A phenylalanine sits on a loop of this target, a metallo-beta-lactamase family protein from Bacillales, and three side chains of the starting nanobody gather around it. Nearby lie more hydrophobic residues and a pair of aspartates. Every structure and binding outcome here is a prediction, with no experiment behind it.

The target: MIRKNHLYQLTFLPRVFPVSCYLIEEEHELTLIDAALPYSTNAILNHEKMIGKPITRIVLTHAHDDHVGSLDSLKNILSEAKVYISEREALILKGDKTILPHESPLPIRGGVPKKVRTIPDVYLKDGDIIGSLQALSTPGHTPGSMSFIDTRDQSIIAGDAFQTRGGIAVSGR

The starting nanobody: QVQLQESGGGLVQAGGSLRLSCAASGNSDSLYFMGWYRQAPGKEREFVAAILGGGSTNYADSVKGRFTISRDNAKNTVYLQMNSLKPEDTAVYYCASGDGDYWGQGTQVTVSS

This is the structural model for those sequences.
């Protein structure tokens, strides 16, 4: 786990298939960005306990299997937490691989979830504010991929969209 | 609770091919990550290839373009197709799951010149 200012980065499979999620500390609560692997639930909850603030928001950068793996388990335990995703990625989250007009004609690469039962509470748009975070539309890896800027220190959480320079997390493809 | 059984190793000449199999049992969460590692005599175990339950793959640089990992989720089996084999690929190959929590017994691959 890497910590910088308000950000805690959790990385799973760090040398062979790195998958990250992030806890963003607010004054009284945490925002979880991505839900990593199906078996990541306990590690995420242990870090919630260690920080001592409740996770109240689960915010998804995109809908690949390895970014939403613990979503259902976390939502079952954190039933009051609100789930945020872009409207485009919400379709992929339901298992819909359909390519829309104006998107790359190639199939969506990587694992698309088949069994996610959680229904998002909020559909994000470019520029939306989530606590201290600002959402940025960064399509490419998936059509509706989002990145997030912490407006307090300008750090960027990009998921798989691009590598961040000077940030704690590096996301390459 | 997780059991992994490798097969398909053997002796092959340089430039040849082998296909390794890993038959797995366990719950789907424990088998979400499946990977191949190898250990040559006198060396540390090293990563070769990985595949996730959704089909995403990753490879060590030394095997990219020559090795292909795949899985058959209906059979709980992961494969490693090894082409254009080199003497430096000689090692015991291990199947692993659960971020290195579970390991098979290994299967020997020997590549002769």
């Amino acid at each position: 786990m890497i910590r910088k200012n308000h950000l805690y980065q959790l990385t799973f499979l760090p040398r062979v298939f790195p998958v990250s999620c992030y806890l963003i500390e607010e004054e009284h609560e945490l925002t979880l960005i991505d839900a990593a692997l199906p078996y990541s639930t306990n590690a995420i909850l242990n870090h919630e306990k260690m920080i001592g603030k409740p996770i109240t928001r689960i915010v998804l950068t995109h809908a690949h299997d390895d970014h939403v793996g613990s979503l259902d388990s976390l939502k079952n335990i954190l039933s009051e937490a609100k789930v945020y995703i872009s409207e485009r990625e919400a379709l992929i989250l339901k298992g819909d691989k359909t390519i829309l007009p104006h998107e790359s004609p190639l199939p969506i690469r990587g694992g698309v979830p088949k069994k996610v039962r959680t229904i998002p509470d909020v559909y994000l748009k470019d520029g939306d504010i989530i606590g201290s975070l600002q959402a940025l539309s960064t399509p490419g890896h998936t059509p509706g991929s989002m990145s997030f800027i912490d407006t307090r220190d300008q750090s960027i959480i990009a998921g798989d969209a691009f590598q961040t320079r000077g940030g704690i997390a590096v996301s390459g493809r | 609770q997780v059991q992994l059984q490798e097969s398909g190793g053997g002796l092959v000449q340089a430039g040849g091919s082998l296909r390794l199999s890993c038959a797995a049992s366990g719950n789907s969460d424990s088998l979400y990550f499946m990977g191949w590692y190898r250990q040559a005599p006198g060396k540390e175990r090293e990563f070769v290839a990985a595949i996730l339950g959704g089909g995403s793959t990753n490879y060590a640089d030394s095997v990219k373009g020559r090795f292909t990992i795949s899985r058959d989720n209906a059979k709980n089996t992961v494969y490693l197709q090894m082409n254009s084999l080199k003497p430096e690929d000689t090692a015991v190959y291990y199947c692993a799951s659960g971020d290195g929590d579970y390991w098979g017994q290994g299967t020997q691959v020997t590549v002769s010149s």

That phenylalanine is target F17. Numbering runs sequentially along each chain rather than by an antibody scheme. Mutations are always in the binder, and each mutant is built on the incumbent, the best design so far.

### Y32->F and D99->E

Binder Y32, in CDR1, rests against target L37, P38 and D65, while D99, in CDR3, touches target L13. Is the predicted effect of Y32->F with D99->E positive, negative or null? Positive, and this becomes the incumbent.

F32 keeps its neighbors and adds target D66. E99 now reaches target F12 and Y39 and hydrogen-bonds to the L13 backbone. Its extra methylene plausibly supplies the reach, though either mutation could account for the gain.

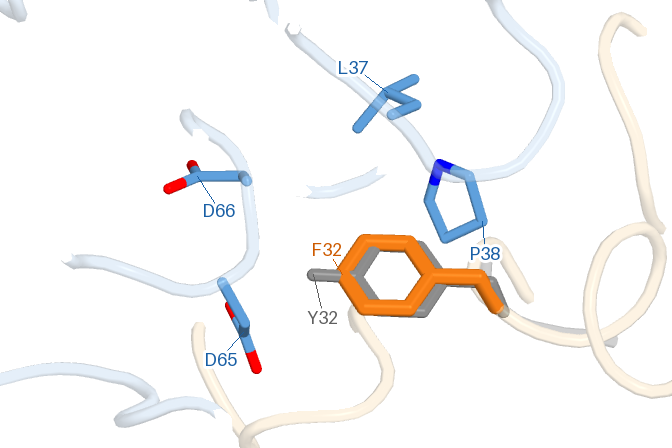
Y32->F beside target L37, P38, D65 and D66, with the old side chain gray, the new one orange and the target's residues blue. Here and below, any dashes link polar atoms that lie close in one sampled model; the text counts only contacts that most of the models share.

### G98->P

Binder G98, in CDR3, grazes target L13 and Y39. Should G98->P retain, exceed or fall short of the incumbent's predicted binding? It falls far short.

No reliable complex emerges. Proline restricts the backbone and removes its amide hydrogen, which may deny the loop the shape it needs.

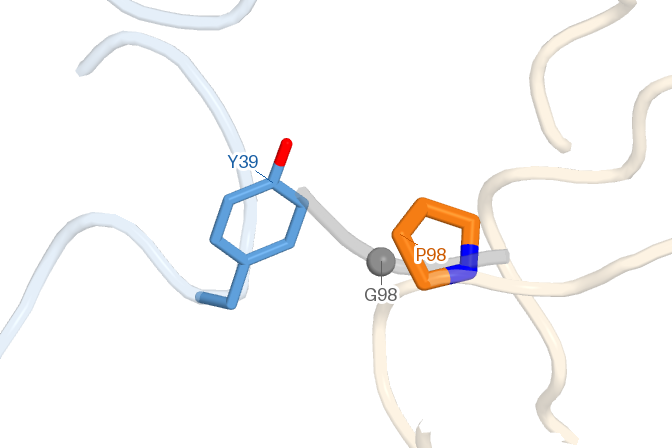
G98->P beside target Y39.

### N58->D and E99->R

Binder N58, in CDR2, lies against target F17 and hydrogen-bonds to the V16 backbone; E99 contacts target F12, L13 and Y39. Would N58->D with E99->R be expected to raise or lower binding? Lower it, sharply.

The binder cannot be placed with confidence. Aspartate loses asparagine's hydrogen-bond donor, and arginine reverses the charge at 99. Either could be responsible.

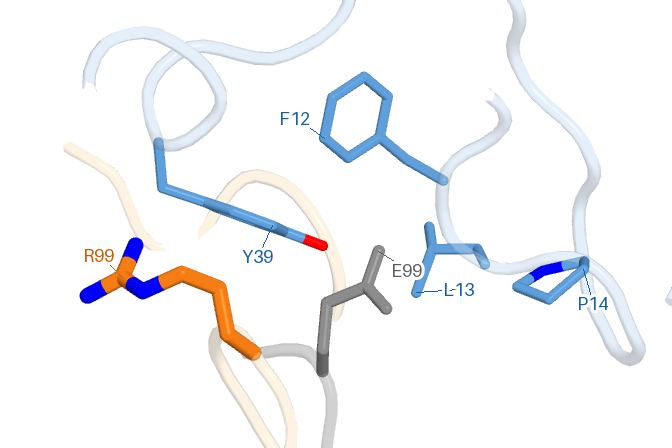
E99->R near target F12, L13, P14 and Y39, with the mutant laid onto the earlier design's pose.

### D29->G and N58->G

Binder D29, in CDR1, touches target P38, and N58 meets target V16 and F17. True or false: with D29->G and N58->G, predicted binding drops below the incumbent's. True, by a wide margin.

The binding mode becomes uncertain. Two contacting side chains vanish and the backbone gains freedom, probably costing both grip and shape.

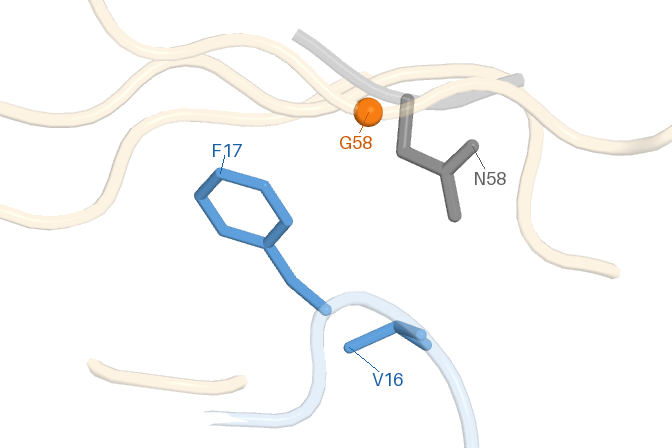
N58->G beside target V16 and F17.

### F33->Y

Binder F33, in CDR1, packs against target L13 and V16. How does F33->Y rate for predicted affinity: positive, negative or null? Strongly negative.

One added hydroxyl leaves no convincing pose. The likely reading is a snug, greasy spot with little room or partnership for a polar group.

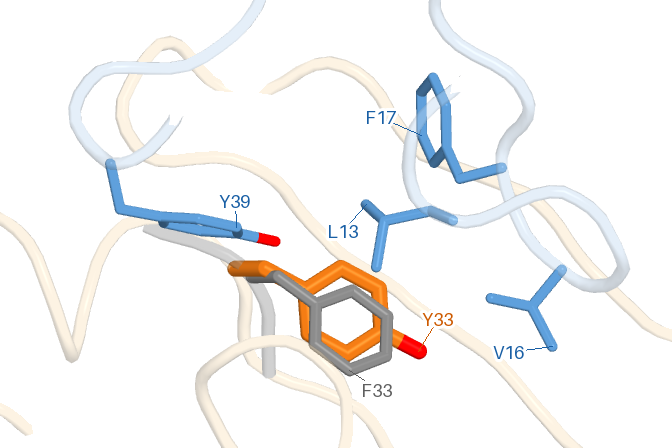
F33->Y among target L13, V16, F17 and Y39.

### S56->Q

Binder S56, in CDR2, touches target F17. Is the computed effect of S56->Q positive, negative or null? Strongly positive, giving a new incumbent.

Q56 stays against F17 and adds a hydrogen bond to target D65. Glutamine seems long enough to serve both, laying its carbons by the ring and offering its amide to the carboxylate.

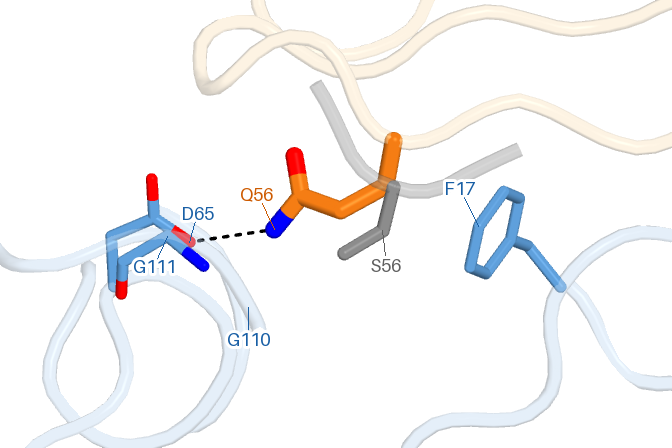
S56->Q with target F17, D65, G110 and G111.

### I51->L and T57->Y

In CDR2, binder I51 has no consistent contact, and T57 just brushes target F17. Does a mutant with I51->L and T57->Y retain, exceed or fall short of the incumbent's modelled binding? It roughly retains it, and the incumbent stays.

Both new residues only skim F17, though binder F33 now packs against it too. Apparently neither side chain is placed to add much.

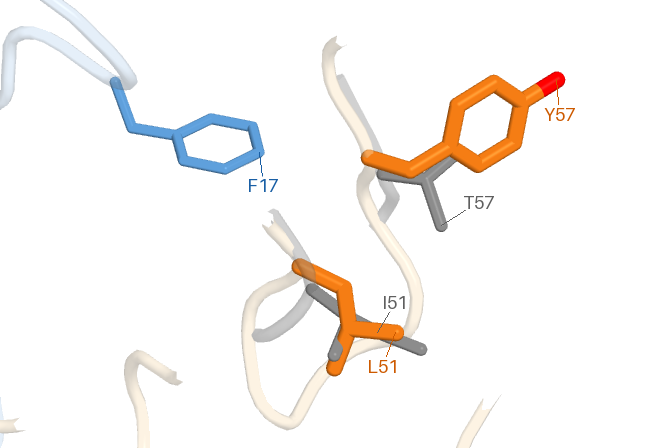
T57->Y and I51->L near target F17.

### D29->E, Q56->G and E99->L

Binder D29 touches target P38, Q56 spans target F17 and D65, and E99 hydrogen-bonds to target Y39 and the L13 backbone. Would D29->E, Q56->G and E99->L be expected to raise or lower binding? Lower it, greatly.

E29 keeps P38, but G56 loses D65 and scarcely reaches F17. L99 still touches L13 and Y39 while giving up F12 and both hydrogen bonds. New backbone bonds from binder S30 and F32 to target Y39 seem too little compensation.

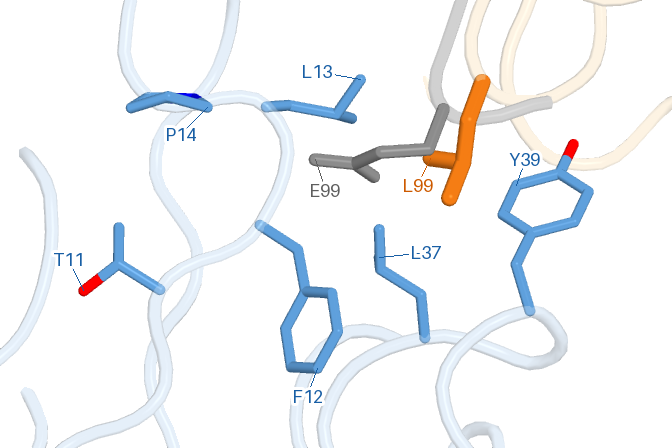
E99->L with target T11, F12, L13, P14, L37 and Y39.

### N58->R

Binder N58 still packs on target F17 and bonds to the V16 backbone. True or false: N58->R weakens predicted binding. False; it comes out about level, and the incumbent stays.

Arginine makes the same two contacts. Both residues can donate a hydrogen bond, unlike the aspartate and glycine tried earlier, so donation may matter more here than size.

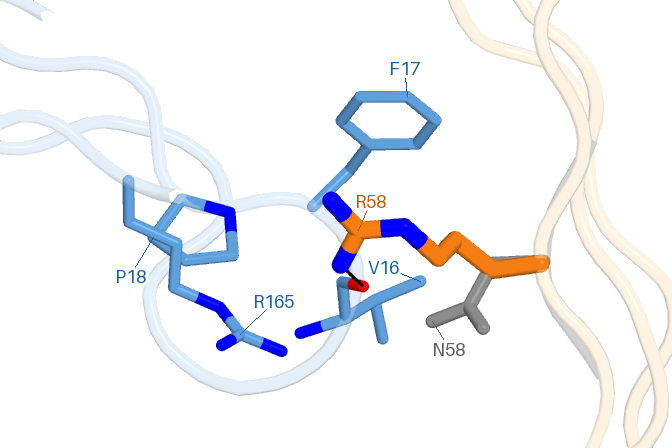
N58->R with target V16, F17, P18 and R165.

### F32->Y, F33->Q and G98->S

Binder F32 covers target L37, P38, D65 and D66, F33 meets target L13 and V16, and G98 now shows a backbone hydrogen bond to target Y39. Do F32->Y, F33->Q and G98->S rate as positive, negative or null for predicted affinity? Heavily negative.

Y32 trades the aspartates for Y39, Q33 loses V16, and S98 loses its bond. Binder E99 leaves target F12 and engages R15, while binder D29 loses P38 and Q56 its bond to D65. The whole interface seems to slip, with no single culprit identifiable.

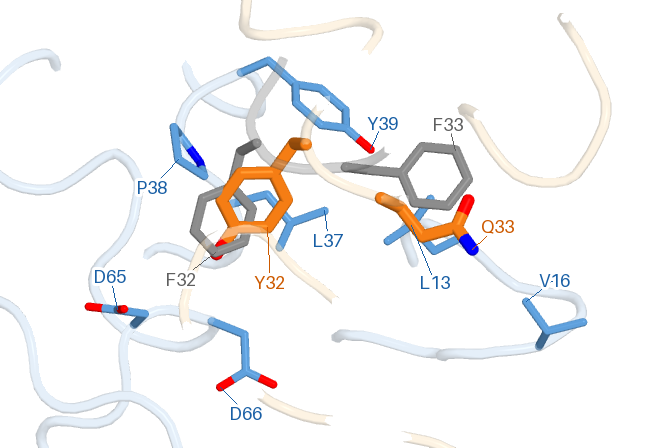
F32->Y and F33->Q with target L13, V16, L37, P38, Y39, D65 and D66.

### S30->Q, I51->L and G100->L

Binder S30, in CDR1, grazes target Y39; I51 and CDR3's G100 make no regular contact. Is the predicted effect of S30->Q, I51->L and G100->L positive, negative or null? Positive, and all three carry forward.

Q30 packs against Y39, L51 skims target F17, and L100 stays clear of the target. Binder F33 and A50 also settle against F17. Glutamine's reach is a plausible contributor, but the credit cannot be divided.

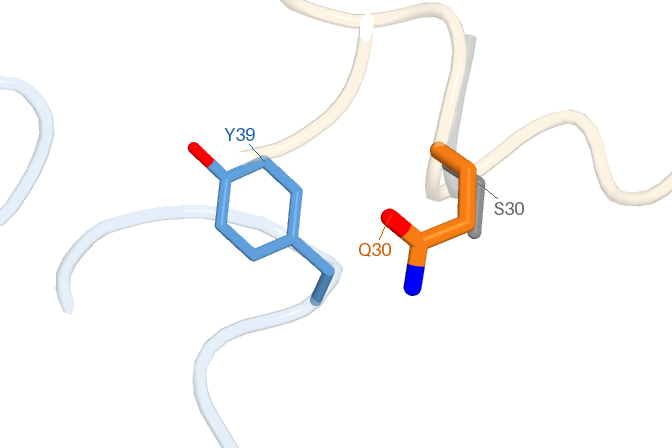
S30->Q beside target Y39.

### F32->L, Q56->E and E99->I

Binder F32 lies over target L37, P38 and the aspartates, and E99 bonds to target L13 and Y39. Q56 touches target F17, its bond to D65 no longer showing. Should F32->L, Q56->E and E99->I retain, exceed or fall short of the incumbent's computed binding? They fall far short.

No dependable pose remains. Leucine lacks the flat ring, isoleucine has no side-chain hydrogen bonds to offer, and E56 may repel target D65.

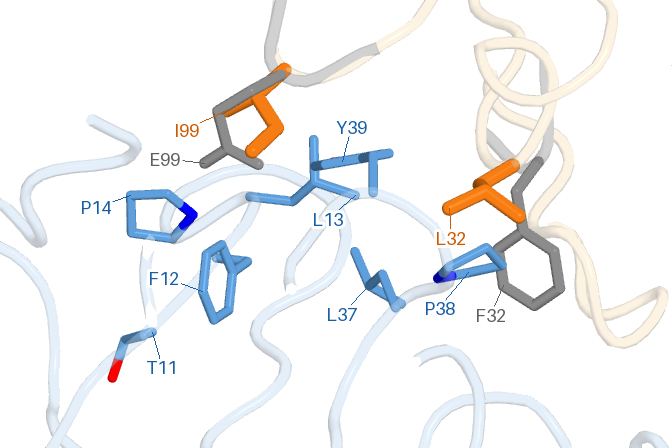
E99->I and F32->L near target T11, F12, L13, P14, L37, P38 and Y39, with the mutant laid onto the earlier design's pose.

### G54->D

Binder G54, in CDR2, hydrogen-bonds through its backbone to target D65. Would G54->D be expected to raise or lower binding? Lower it, severely.

The complex is no longer modelled with confidence. A carboxylate next to D65 probably repels it, and the turn may also need glycine's flexibility.

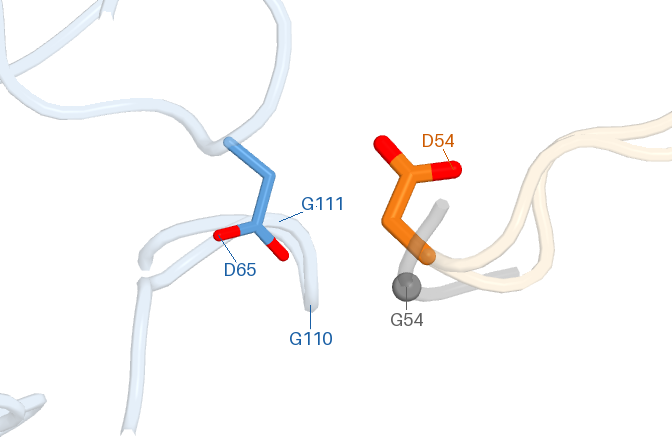
G54->D with target D65, G110 and G111.

### A50->I

Binder A50, in CDR2, sets its methyl against target F17. True or false: A50->I leaves predicted binding weaker than the incumbent's. True, much weaker.

No trustworthy pose is found. Isoleucine suits F17 chemically, so its bulk or its branch near the backbone is the likelier problem.

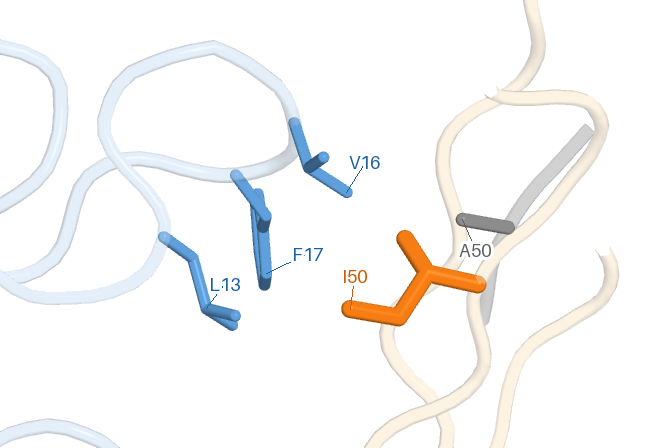
A50->I beside target L13, V16 and F17.

### A50->L

Leucine branches one carbon farther out. With binder A50 still against target F17, is A50->L positive, negative or null for modelled affinity? Strongly negative.

Again the binder finds no settled position. Two differently shaped residues failing alike suggests a simple lack of space.

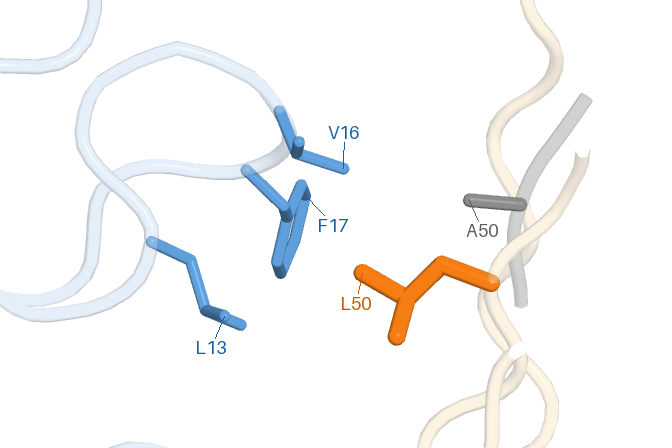
A50->L beside target L13, V16 and F17.

### F32->H, F33->W and Q56->K

Binder F32 sits by target L37, P38, D65 and D66, F33 meets target L13, V16 and F17, and Q56 flanks F17. Is the predicted effect of F32->H, F33->W and Q56->K positive, negative or null? Very negative.

The pose is left in doubt. Tryptophan may overfill a spot that already rejects tyrosine, though the polar histidine and charged lysine could share the blame.

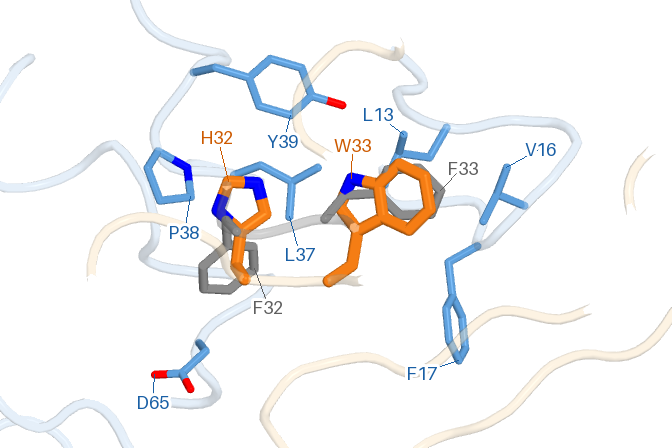
F32->H and F33->W with target L13, V16, F17, L37, P38, Y39 and D65.

### D29->E and G53->L

Binder D29 touches target P38, and G53, in CDR2, brushes target D65. Do D29->E and G53->L retain, exceed or fall short of the incumbent's predicted binding? They fall far short.

E29 keeps P38, L53 finds no lasting partner, and binder G54 loses its bond to D65. A side chain at 53 may reshape the turn, although D29->E is not cleared.

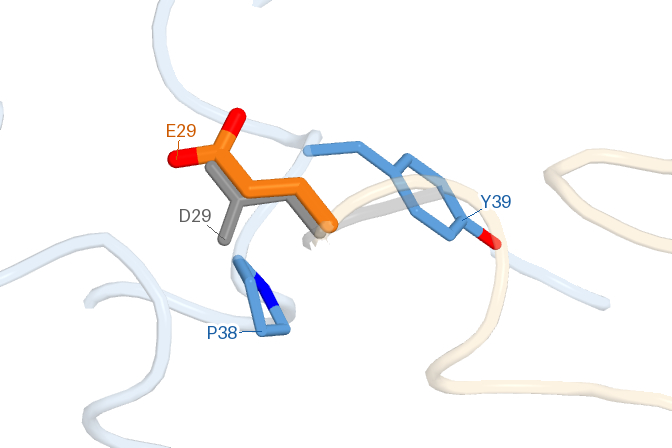
D29->E beside target P38 and Y39.

### F32->Y and G53->D

Binder F32 contacts target L37, P38 and both aspartates, while G53 lightly touches D65. Would F32->Y with G53->D be expected to raise or lower binding? Lower it, clearly.

Y32 gains a hydrogen bond to D65 but loses D66, and D53 has no stable contact. Binder L52 also loses D66, and G54's bond to D65 disappears again, hinting that the turn depends on glycine at 53.

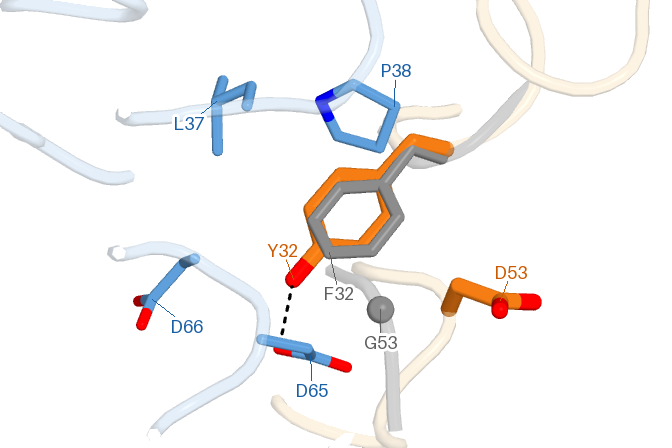
F32->Y and G53->D with target L37, P38, D65 and D66.

### The best design

The best design carries S30->Q, Y32->F, I51->L, S56->Q, D99->E and G100->L. It has a confidently modelled interface and is predicted to bind far better than the start.

Its sequence: QVQLQESGGGLVQAGGSLRLSCAASGNSDQLFFMGWYRQAPGKEREFVAALLGGGQTNYADSVKGRFTISRDNAKNTVYLQMNSLKPEDTAVYYCASGELDYWGQGTQVTVSS

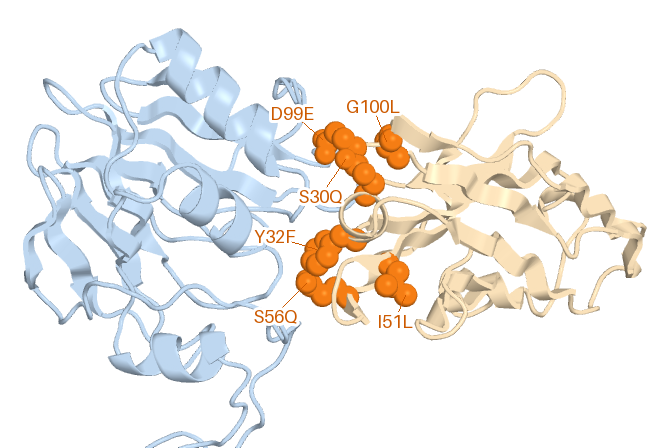
The whole final complex, with the target pale blue, the binder pale orange and side chains that differ from the start as orange spheres.

### What this target wants

The predictions favor a close fit around target L13, V16 and F17: phenylalanine at binder 33, a small alanine at 50, and F47 and L52 alongside. They favor glutamine at binder 56, and a donor such as asparagine or arginine at 58 for the target's V16 backbone.

Along target L37, P38 and Y39, the preferred set is binder D29, Q30, F32 and E99, the last also bonding to the target's L13 backbone. Support for these comes only from combined mutations. Glycines at binder 53, 54 and 98 appear to preserve backbone bonds to target D65 and Y39.

The predictions argue against bulk at binder 50, a larger or more polar residue at 33, proline at 98, and added negative charge in CDR2 near the target's aspartates.